An antibody Fv against ribosomal protein L17

A methionine sits on one helix of 50S ribosomal protein L17, with a lysine beside it and another a turn away. The surrounding site mixes greasy side chains with polar and charged ones, on a protein that is rich in lysine and arginine overall. This L17 comes from the Parcubacteria group, and the sequence may cover only one domain. All structures and binding outcomes here are computational estimates, and none has been measured.

Target: MRHQSNKKILSLRYDQRRSLLKSLAQSLILHEKLTTTETKAKTIKPIVEKMITRAKKQDISAIRLLRRSLSEVAVKKLMKLAQRYALRPGGYLHLVKLPSRLQDAAPQALITFTE

Starting Fv: VH: QVQLQESGPGLVAPSQSLSITCTVSGFSLTSYAVNWVRQPPGKGLEWLGMIDVRGITNYNSALKSRLSISKDNSKSQVFLKMNSLHTDDTARYYCARGEVYSMAYWGQGTTVTVSS VL: DIVLTQSPASLSASVGETVTITCRASGNLDKGLAWYQQKQGKSPQLLVYYIFLVEDGVPSRFSGSGSGTQYSLKINSLQPDDFGSYYCQHYDKLITFGGGTKLEIK

Predicted structure:
């Protein structure tokens, strides 16, 4: 059941919602941080962590798999980021809830790459 | 800013040992491997070896018996030692940070001349 | 050990021309191949890694391609700053460089 506070985004057609999540994943990868609603952040975190796990293979097959979901620019960034985590088994992303600064109902969150 | 700087002896006699220090800044040796590469005058690049984040080393097969690479993570230093020098070991010696199976950051290199 | 054979060893070209430098591997490369530029008296500079990924700050007129044992670096519309030596490089437990290609102005 979609959350009422995100009705516009969550009521998008299935294809349009996948495109939005892909765009958010690319933004997180390219900028190493993303501020968005808590719901979107919680949804994207496991998706991007799985992409990091794939990128940790550091081979051409990983690049090809990631290119099915990400732009070439995002794949380049992700391949370099994933090397930071070569010895870490998990926990690549940090999600922090943010205090509400606007009067909208949607809780916000910051998601970043772990140092 | 990522930087690497080599420091070596300049002139060394044949049959002696070469010691070069690579001092790094802007990154941790626990996060990136470091490679050693040399270039004889007027010739191409030759990889010597590397030390990874865990301290595990790999060496050029032809030079393996004469090479030793070590590091001190707390001093941000990587060390190259080469024994039993010959005049053919005259070259510019580089250290470079490894990333995605390539080397994006290089030191300026240090010239070592092996001569009587 | 993988052996990389570059060709040509030397190449002359004019500003504005498009050139291609090749690198042949003695076996298949699963971790891909990198390309470096080295200008006279300077340290090598990474251009391309994983066959076709262009390093940040490198002009888009540089591109890499290849598969299996055959790889190429293409330089579109040569600029004066592009003259120097070019090296391919592979990683397979050990690192191997090609012999180099010297690119000179015609």
């Amino acid at each position: 059941m979609r959350h009422q506070s995100n009705k516009k985004i969550l009521s998008l057609r299935y294809d349009q919602r996948r495109s939005l999540l892909k765009s958010l994943a690319q933004s997180l990868i390219l900028h190493e941080k993303l501020t968005t609603t808590e719901t979107k952040a919680k949804t994207i975190k496991p998706i991007v962590e799985k992409m990091i796990t794939r990128a940790k293979k550091q081979d051409i097959s990983a690049i090809r798999l990631l290119r099915r979901s990400l732009s070439e620019v995002a794949v380049k960034k992700l391949m370099k980021l994933a090397q930071r985590y070569a010895l870490r088994p998990g926990g690549y992303l940090h999600l922090v809830k943010l205090p509400s600064r606007l009067q909208d109902a949607a809780p916000q969150a910051l998601i970043t790459f772990t140092e | 800013q990522v930087q690497l700087q080599e420091s070596g002896p300049g002139l060394v006699a044949p049959s002696q040992s070469l010691s070069i220090t690579c001092t790094v800044s802007g990154f941790s040796l626990t996060s990136y491997a470091v490679n050693w590469v040399r270039q004889p005058p007027g010739k191409g690049l030759e990889w010597l070896g590397m030390i990874d984040v865990r301290g595990i080393t790999n060496y050029n097969s032809a030079l393996k018996s004469r090479l030793s690479i070590s590091k001190d993570n707390s001093k941000s230093q990587v060390f190259l030692k080469m024994n039993s020098l010959h005049t053919d070991d005259t070259a510019r010696y580089y250290c470079a940070r490894g990333e995605v199976y390539s080397m994006a950051y290089w030191g300026q290199g240090t010239t070592v001349t092996v001569s009587s | 050990d993988i052996v990389l054979t570059q060709s040509p060893a030397s190449l002359s070209a004019s500003v504005g021309e498009t050139v291609t430098i090749t690198c042949r591997a003695s076996g298949n490369l699963d971790k891909g191949l990198a390309w470096y530029q080295q200008k006279q008296g300077k340290s090598p500079q990474l251009l391309v890694y994983y066959i076709f990924l262009v390093e940040d700050g490198v002009p888009s007129r540089f591109s890499g391609s290849g598969s299996g044992t055959q790889y190429s670096l293409k330089i579109n519309s040569l600029q004066p700053d592009d003259f120097g030596s070019y090296y391919c490089q592979h990683y397979d437990k050990l690192i191997t460089f090609g012999g180099g290609t010297k690119l000179e102005i015609k």

Residues are numbered sequentially along each chain, not by an antibody scheme. Fv residues are marked VH or VL. Each design is made from the baseline, the best design so far, and compared with it.

VH V100A/VL L53I, in CDR-H3 and CDR-L2, is a poorer predicted binder than the starting Fv. One swap trims a valine to a methyl group, and the other moves a leucine's branch closer to the backbone. Neither this design nor the start settles into a reliable pose, so contacts cannot explain the difference. The start remains the baseline.

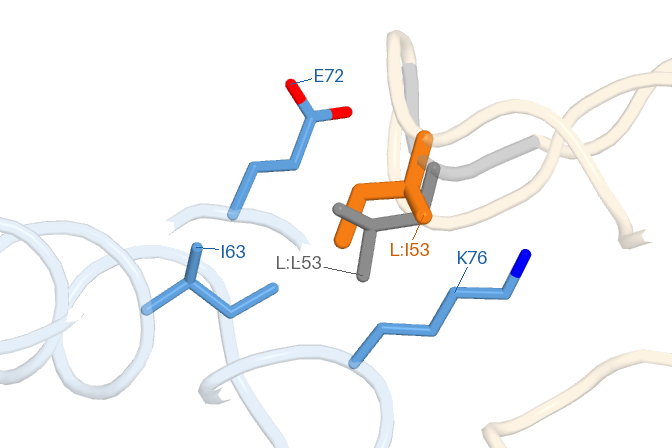
VL L53I near target I63, E72 and K76, with the old side chain gray, the new one orange and target residues blue, as in all the close-ups. The close-ups each come from a single predicted structure, whose polar contacts are dashed; only those that persist from model to model count as bonds in the text.

VH V100Q/VL V54Y, in the same loops, is also predicted to bind worse. Small hydrophobic valines give way to a polar amide and a large ring. The pose is still uncertain, and the cost cannot be assigned to either swap. Both are dropped.

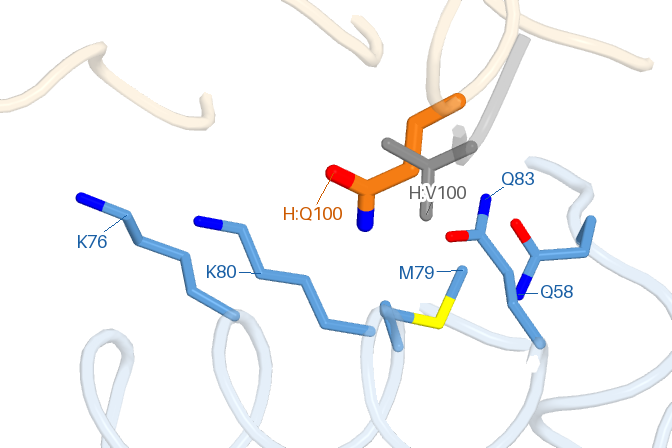
VH V100Q with target Q58, K76, M79, K80 and Q83.

VL V54L alone is predicted to be harmful. Leucine keeps the position hydrophobic while adding a carbon and changing the branching. With no dependable placement before or after, the reason is unclear, and valine stays.

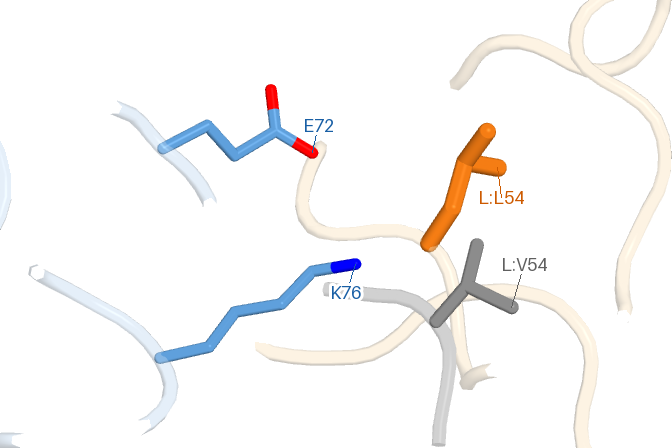
VL V54L with target E72 and K76.

VL Y49N/L53F, which pairs a framework swap with one in CDR-L2, is more likely to bind, by the model. A well-defined pose now appears. VL F53 lies against target I63, E72, V75 and K76, while VL N49 makes no lasting contact. A flat, nonpolar ring plausibly suits this surface of hydrophobic residues and the carbon stems of charged ones, although the swaps come together and neither can be credited alone. This design becomes the baseline.

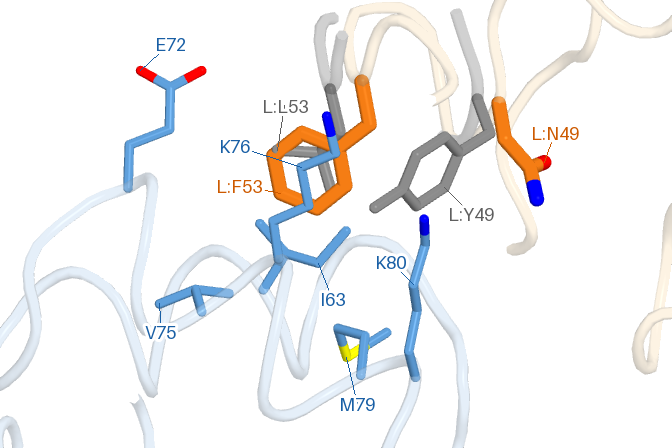
VL Y49N/L53F with target I63, E72, V75, K76, M79 and K80.

VL D56S, in CDR-L2, is predicted to weaken binding sharply. The baseline's aspartate forms a salt bridge with target K76. Serine is shorter and neutral, and with it the pose becomes unreliable. A negative charge near the target's lysines appears to help hold this baseline in place, so the aspartate stays.

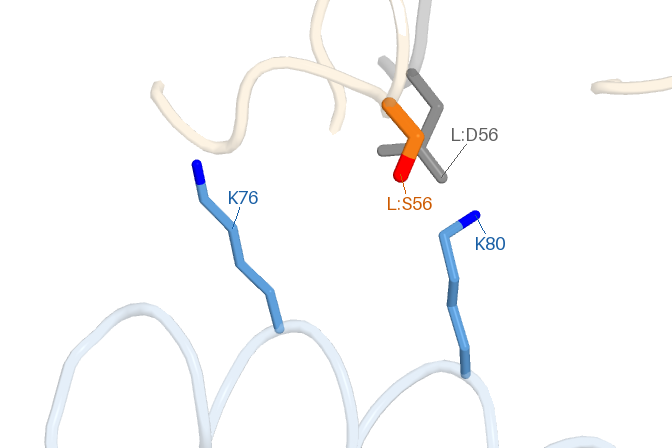
VL D56S with target K76 and K80.

VH V100T/VL K31H, in CDR-H3 and CDR-L1, leaves predicted binding about the same. VH V100 rests against target Q58 and Q83. Threonine, similar in shape but carrying a hydroxyl, keeps the Q58 contact and adds a hydrogen bond to it, while the Q83 contact drops out. At VL 31, histidine only grazes target Q58, D59 and I60, as lysine does. The new hydrogen bond brings no evident net gain, and the baseline stands.

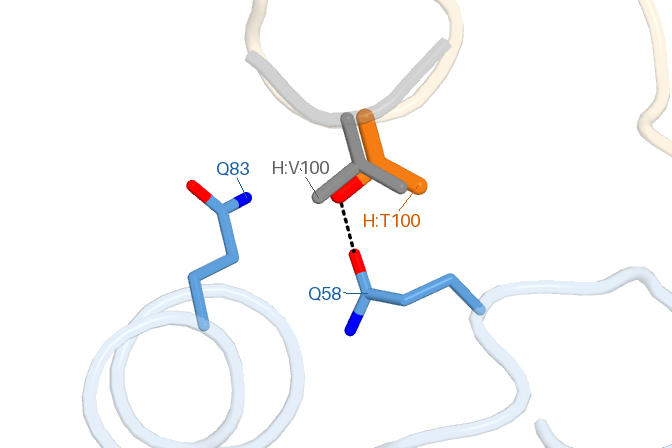
VH V100T with target Q58 and Q83.

VH E99Q/VL F53K, in CDR-H3 and CDR-L2, is a far poorer predicted binder. In the baseline, VH E99 just brushes target Q83, whereas VL F53 covers the patch around target I63 and V75. The design has no trustworthy pose. Putting a positive charge on that patch, near target K76, is a likely cause, but the loss of the glutamate's charge may contribute too. Neither swap is kept.

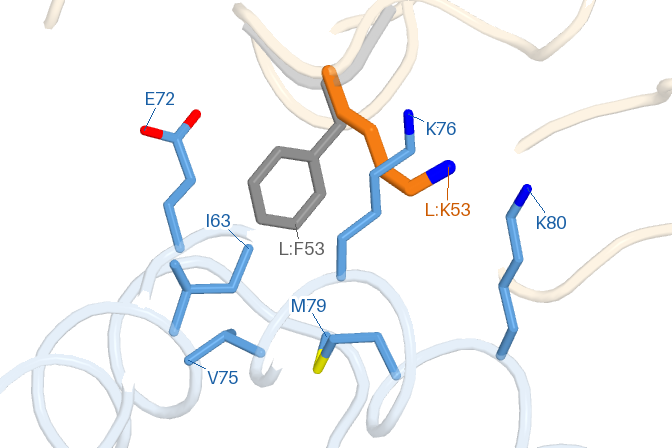
VL F53K, laid onto the baseline's pose, with target I63, E72, V75, K76, M79 and K80.

VL I51Y/F53Y, both in CDR-L2, is predicted to bind much worse. VL I51 ordinarily nestles against target I60, and tyrosine is considerably bulkier. At VL 53, tyrosine keeps the ring but brings a hydroxyl to a largely nonpolar contact. Crowding or poor accommodation of that hydroxyl could explain why the pose is no longer secure. The two cannot be separated, and both are dropped.

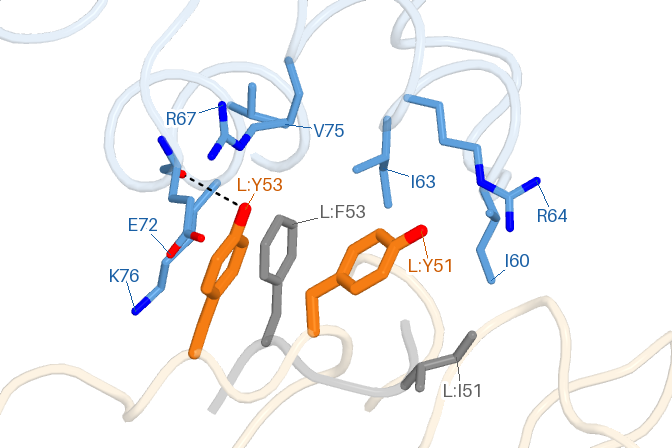
VL I51Y/F53Y with target I60, I63, R64, R67, E72, V75 and K76.

VH V100T/VL F53R is much less likely to bind, by the model. The baseline's contacts at these positions, with target Q58 and Q83 and with the patch around target I63, give way to an uncertain pose. Because VH V100T is tolerated alongside VL K31H, suspicion falls on the arginine. Like lysine, it replaces a hydrophobic ring with a positive charge near target K76. The baseline is unchanged.

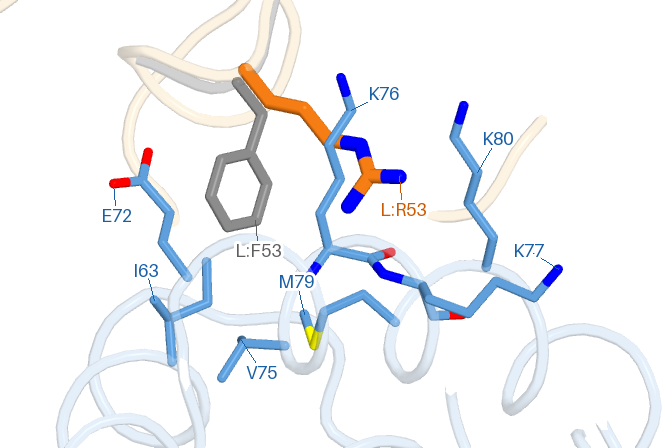
VL F53R, laid onto the baseline's pose, with target I63, E72, V75, K76, K77, M79 and K80.

VL Y50F, in CDR-L2, is predicted to be harmless, though no improvement. The tyrosine hydrogen-bonds to target Q58 and presses on target I63 and M79. Phenylalanine loses the hydrogen bond but still lies against these same residues. The ring therefore seems to matter more than its hydroxyl. With nothing gained, tyrosine stays.

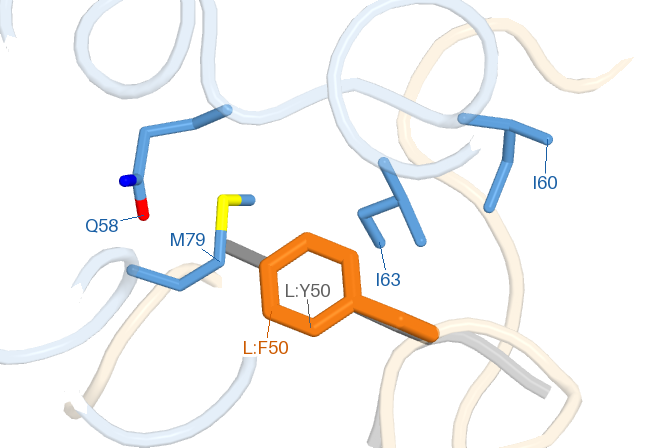
VL Y50F with target Q58, I60, I63 and M79.

For VL I51K, the next position along the loop, the model predicts much weaker binding. The contact between VL I51 and target I60 pairs hydrophobic side chains, and with lysine the Fv has no clear placement. Taken with the earlier design containing VL I51Y, this suggests a preference for a compact, nonpolar residue. Isoleucine is retained.

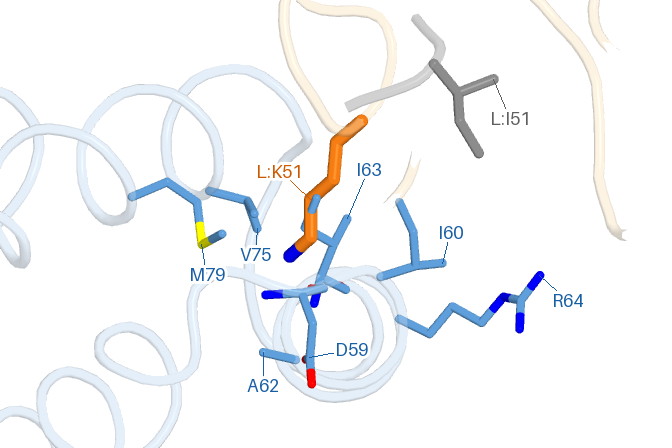
VL I51K, laid onto the baseline's pose, with target D59, I60, A62, I63, R64, V75 and M79.

VH Y101R/VL F52D, in CDR-H3 and CDR-L2, is a better predicted binder. VH Y101 simply leans on target Q58. Arginine keeps that contact and adds hydrogen bonds to the backbone of target K57 and Q58, whose carbonyl oxygens are natural partners for its guanidinium group. VL F52 only skims target I63 and E72, whereas the aspartate forms a salt bridge with target R67, though it also sits near the like charge of E72.

Elsewhere, VL F53 loses touch with target E72, and the salt bridge from VL D56 to target K76 disappears, so that particular pairing is not indispensable. The new polar contacts apparently outweigh these costs, but each swap's share is unknown. Both pass into the new baseline.

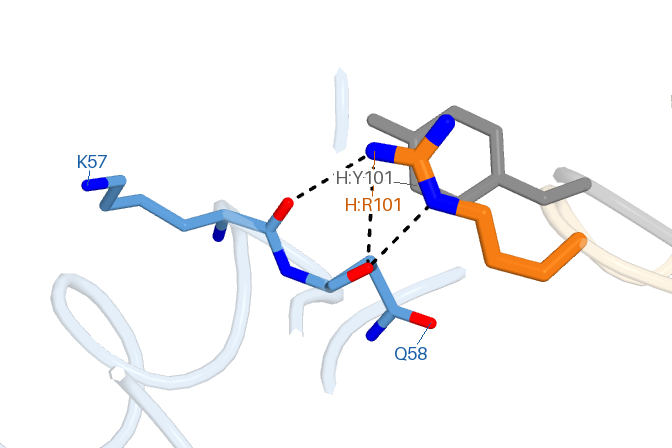
VH Y101R with target K57 and Q58.

VL K31Y, in CDR-L1, is predicted to be very harmful. The lysine makes only glancing contact with target Q58, D59 and I60, yet tyrosine leaves the pose unresolved. So light a contact hardly explains the loss. Histidine is tolerated here in an earlier paired design, which hints that the trouble lies in tyrosine's larger ring more than in the missing charge. Lysine stays.

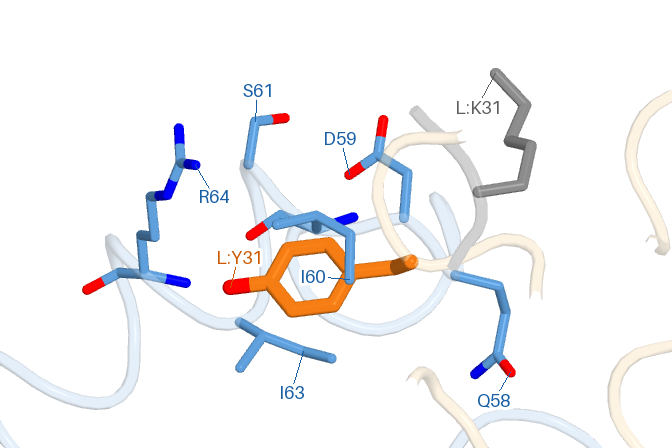
VL K31Y, laid onto the baseline's pose, with target Q58, D59, I60, S61, I63 and R64.

The neighboring swap, VL D30K, is predicted to weaken binding. With either residue, the main chain hydrogen-bonds to the main chain of target I60, so the contacts do not account for the result. Reversing a negative charge may be unfavorable toward so basic a target, even at a distance. The swap is dropped.

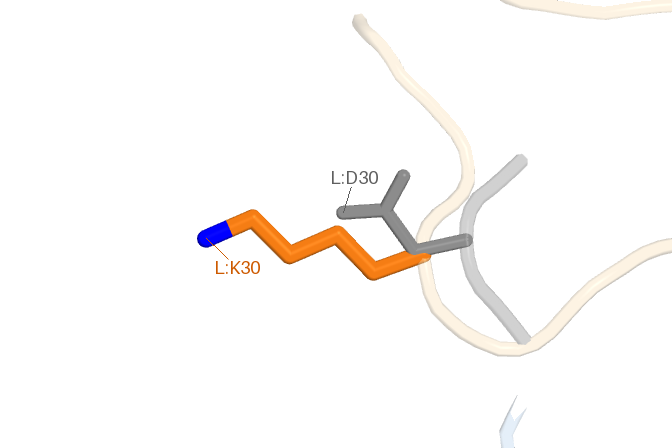
VL D30K, with no target residue close enough to be drawn.

VL V54L, now made on the current baseline, has little effect on predicted binding. Both valine and leucine hydrogen-bond to target K76 through their backbone, an interaction that needs no particular side chain. The same swap is unfavorable in the starting Fv, so its effect seems to depend on the surrounding sequence. Valine is kept.

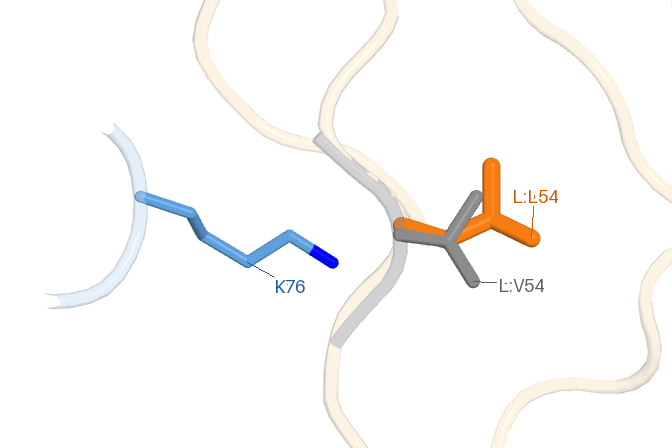
VL V54L with target K76.

VH V53R/VL K31Y, in CDR-H2 and CDR-L1, is predicted to bind far worse. Arginine replaces a valine that rests on target L87, tyrosine replaces the lysine beside target Q58 to I60, and no convincing pose remains. Since VL K31Y alone already carries a large predicted penalty, little can be concluded about the arginine. Neither is carried forward.

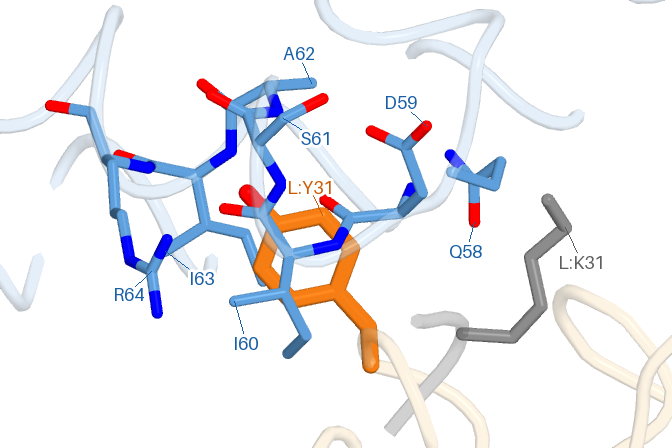
VL K31Y, laid onto the baseline's pose, with target Q58, D59, I60, S61, A62, I63 and R64.

With VH Y32F, in CDR-H1, the design is about as likely to bind as the baseline, by the model. Either ring makes only faint contact with target Q83, so the hydroxyl appears to contribute little. The baseline keeps its tyrosine.

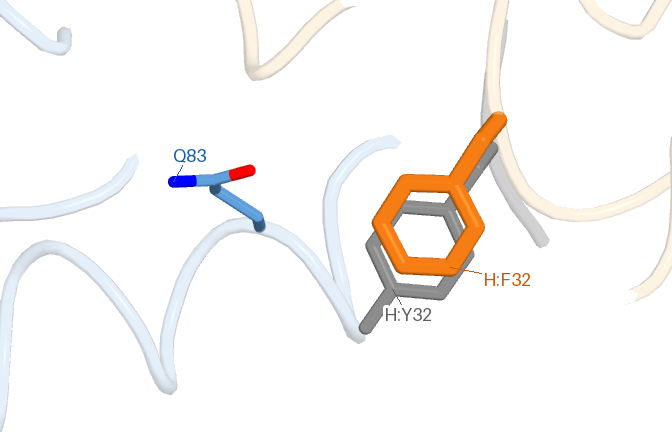
VH Y32F with target Q83.

VL N49Y, which restores the original framework residue, is predicted to strengthen binding greatly. Asparagine has no consistent partner, whereas tyrosine packs against target K80, plausibly laying its ring along the lysine's carbon chain. The surroundings adjust as well. VH V100 moves from target Q58 and Q83 to M79 and K80, a more natural setting for a hydrophobic side chain. VL F53 regains target E72, and VL D52 no longer sits close to that glutamate's charge.

The swap is kept. It also suggests that the earlier gain from VL Y49N/L53F comes from the phenylalanine, although the backgrounds differ.

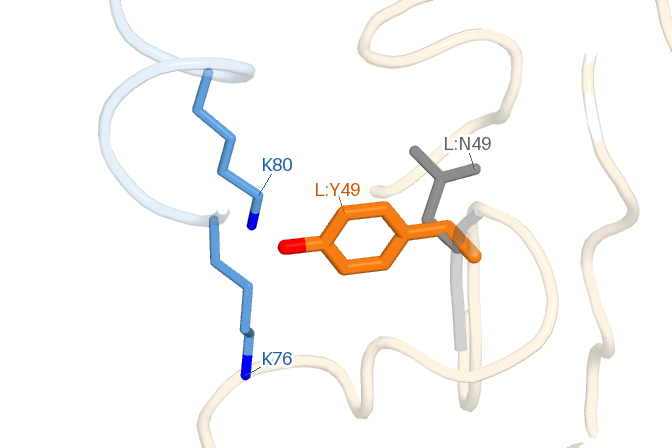
VL N49Y with target K76 and K80.

This design is the best overall and a far better predicted binder than the start, with a confidently modelled interface. It differs from the start by VH Y101R and VL F52D/L53F.

Final Fv: VH: QVQLQESGPGLVAPSQSLSITCTVSGFSLTSYAVNWVRQPPGKGLEWLGMIDVRGITNYNSALKSRLSISKDNSKSQVFLKMNSLHTDDTARYYCARGEVRSMAYWGQGTTVTVSS VL: DIVLTQSPASLSASVGETVTITCRASGNLDKGLAWYQQKQGKSPQLLVYYIDFVEDGVPSRFSGSGSGTQYSLKINSLQPDDFGSYYCQHYDKLITFGGGTKLEIK

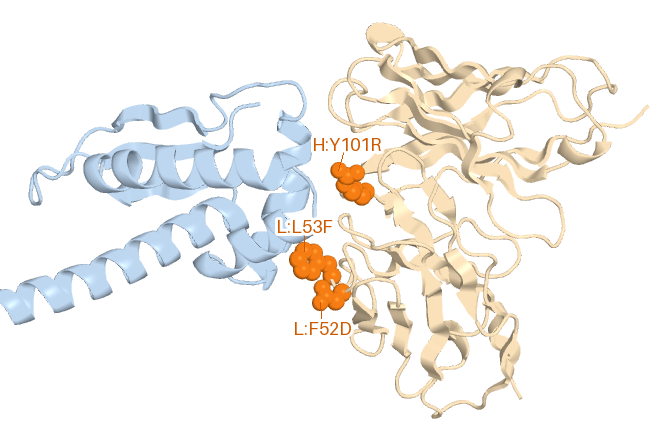
The whole final complex, with the target pale blue, the Fv pale orange and the side chains that differ from the start as orange spheres.

Against this target, the predictions favor a binder that covers the helical surface of I60, I63, V75 and M79 with nonpolar groups, supplied mainly by CDR-L2. That means phenylalanine at VL 53, an aromatic ring at VL 50, with or without its hydroxyl, and a compact hydrophobic residue at VL 51. Target K80 is best served by tyrosine at framework position VL 49, joined in the final model by packing from VH V100 and a salt bridge from VL E55.

Around this core, the predictions favor arginine at VH 101, reaching the backbone of target Q58, together with aspartate at VL 52, a combination tested only as a pair. They also favor keeping the acidic side chains at VL 30 and 56. Backbone hydrogen bonds from VL 30 and 54 reach target I60 and K76, while VH Y32 and E99 meet target Q83, and VH V53 and R54 meet target L87.

The swaps to avoid, by the model, are lysine at VL 30 or 51, tyrosine at VL 31, asparagine at VL 49 and serine at VL 56. Lysine, arginine or tyrosine at VL 53 and tyrosine at VL 51 also look unfavorable, though that evidence comes only from paired swaps.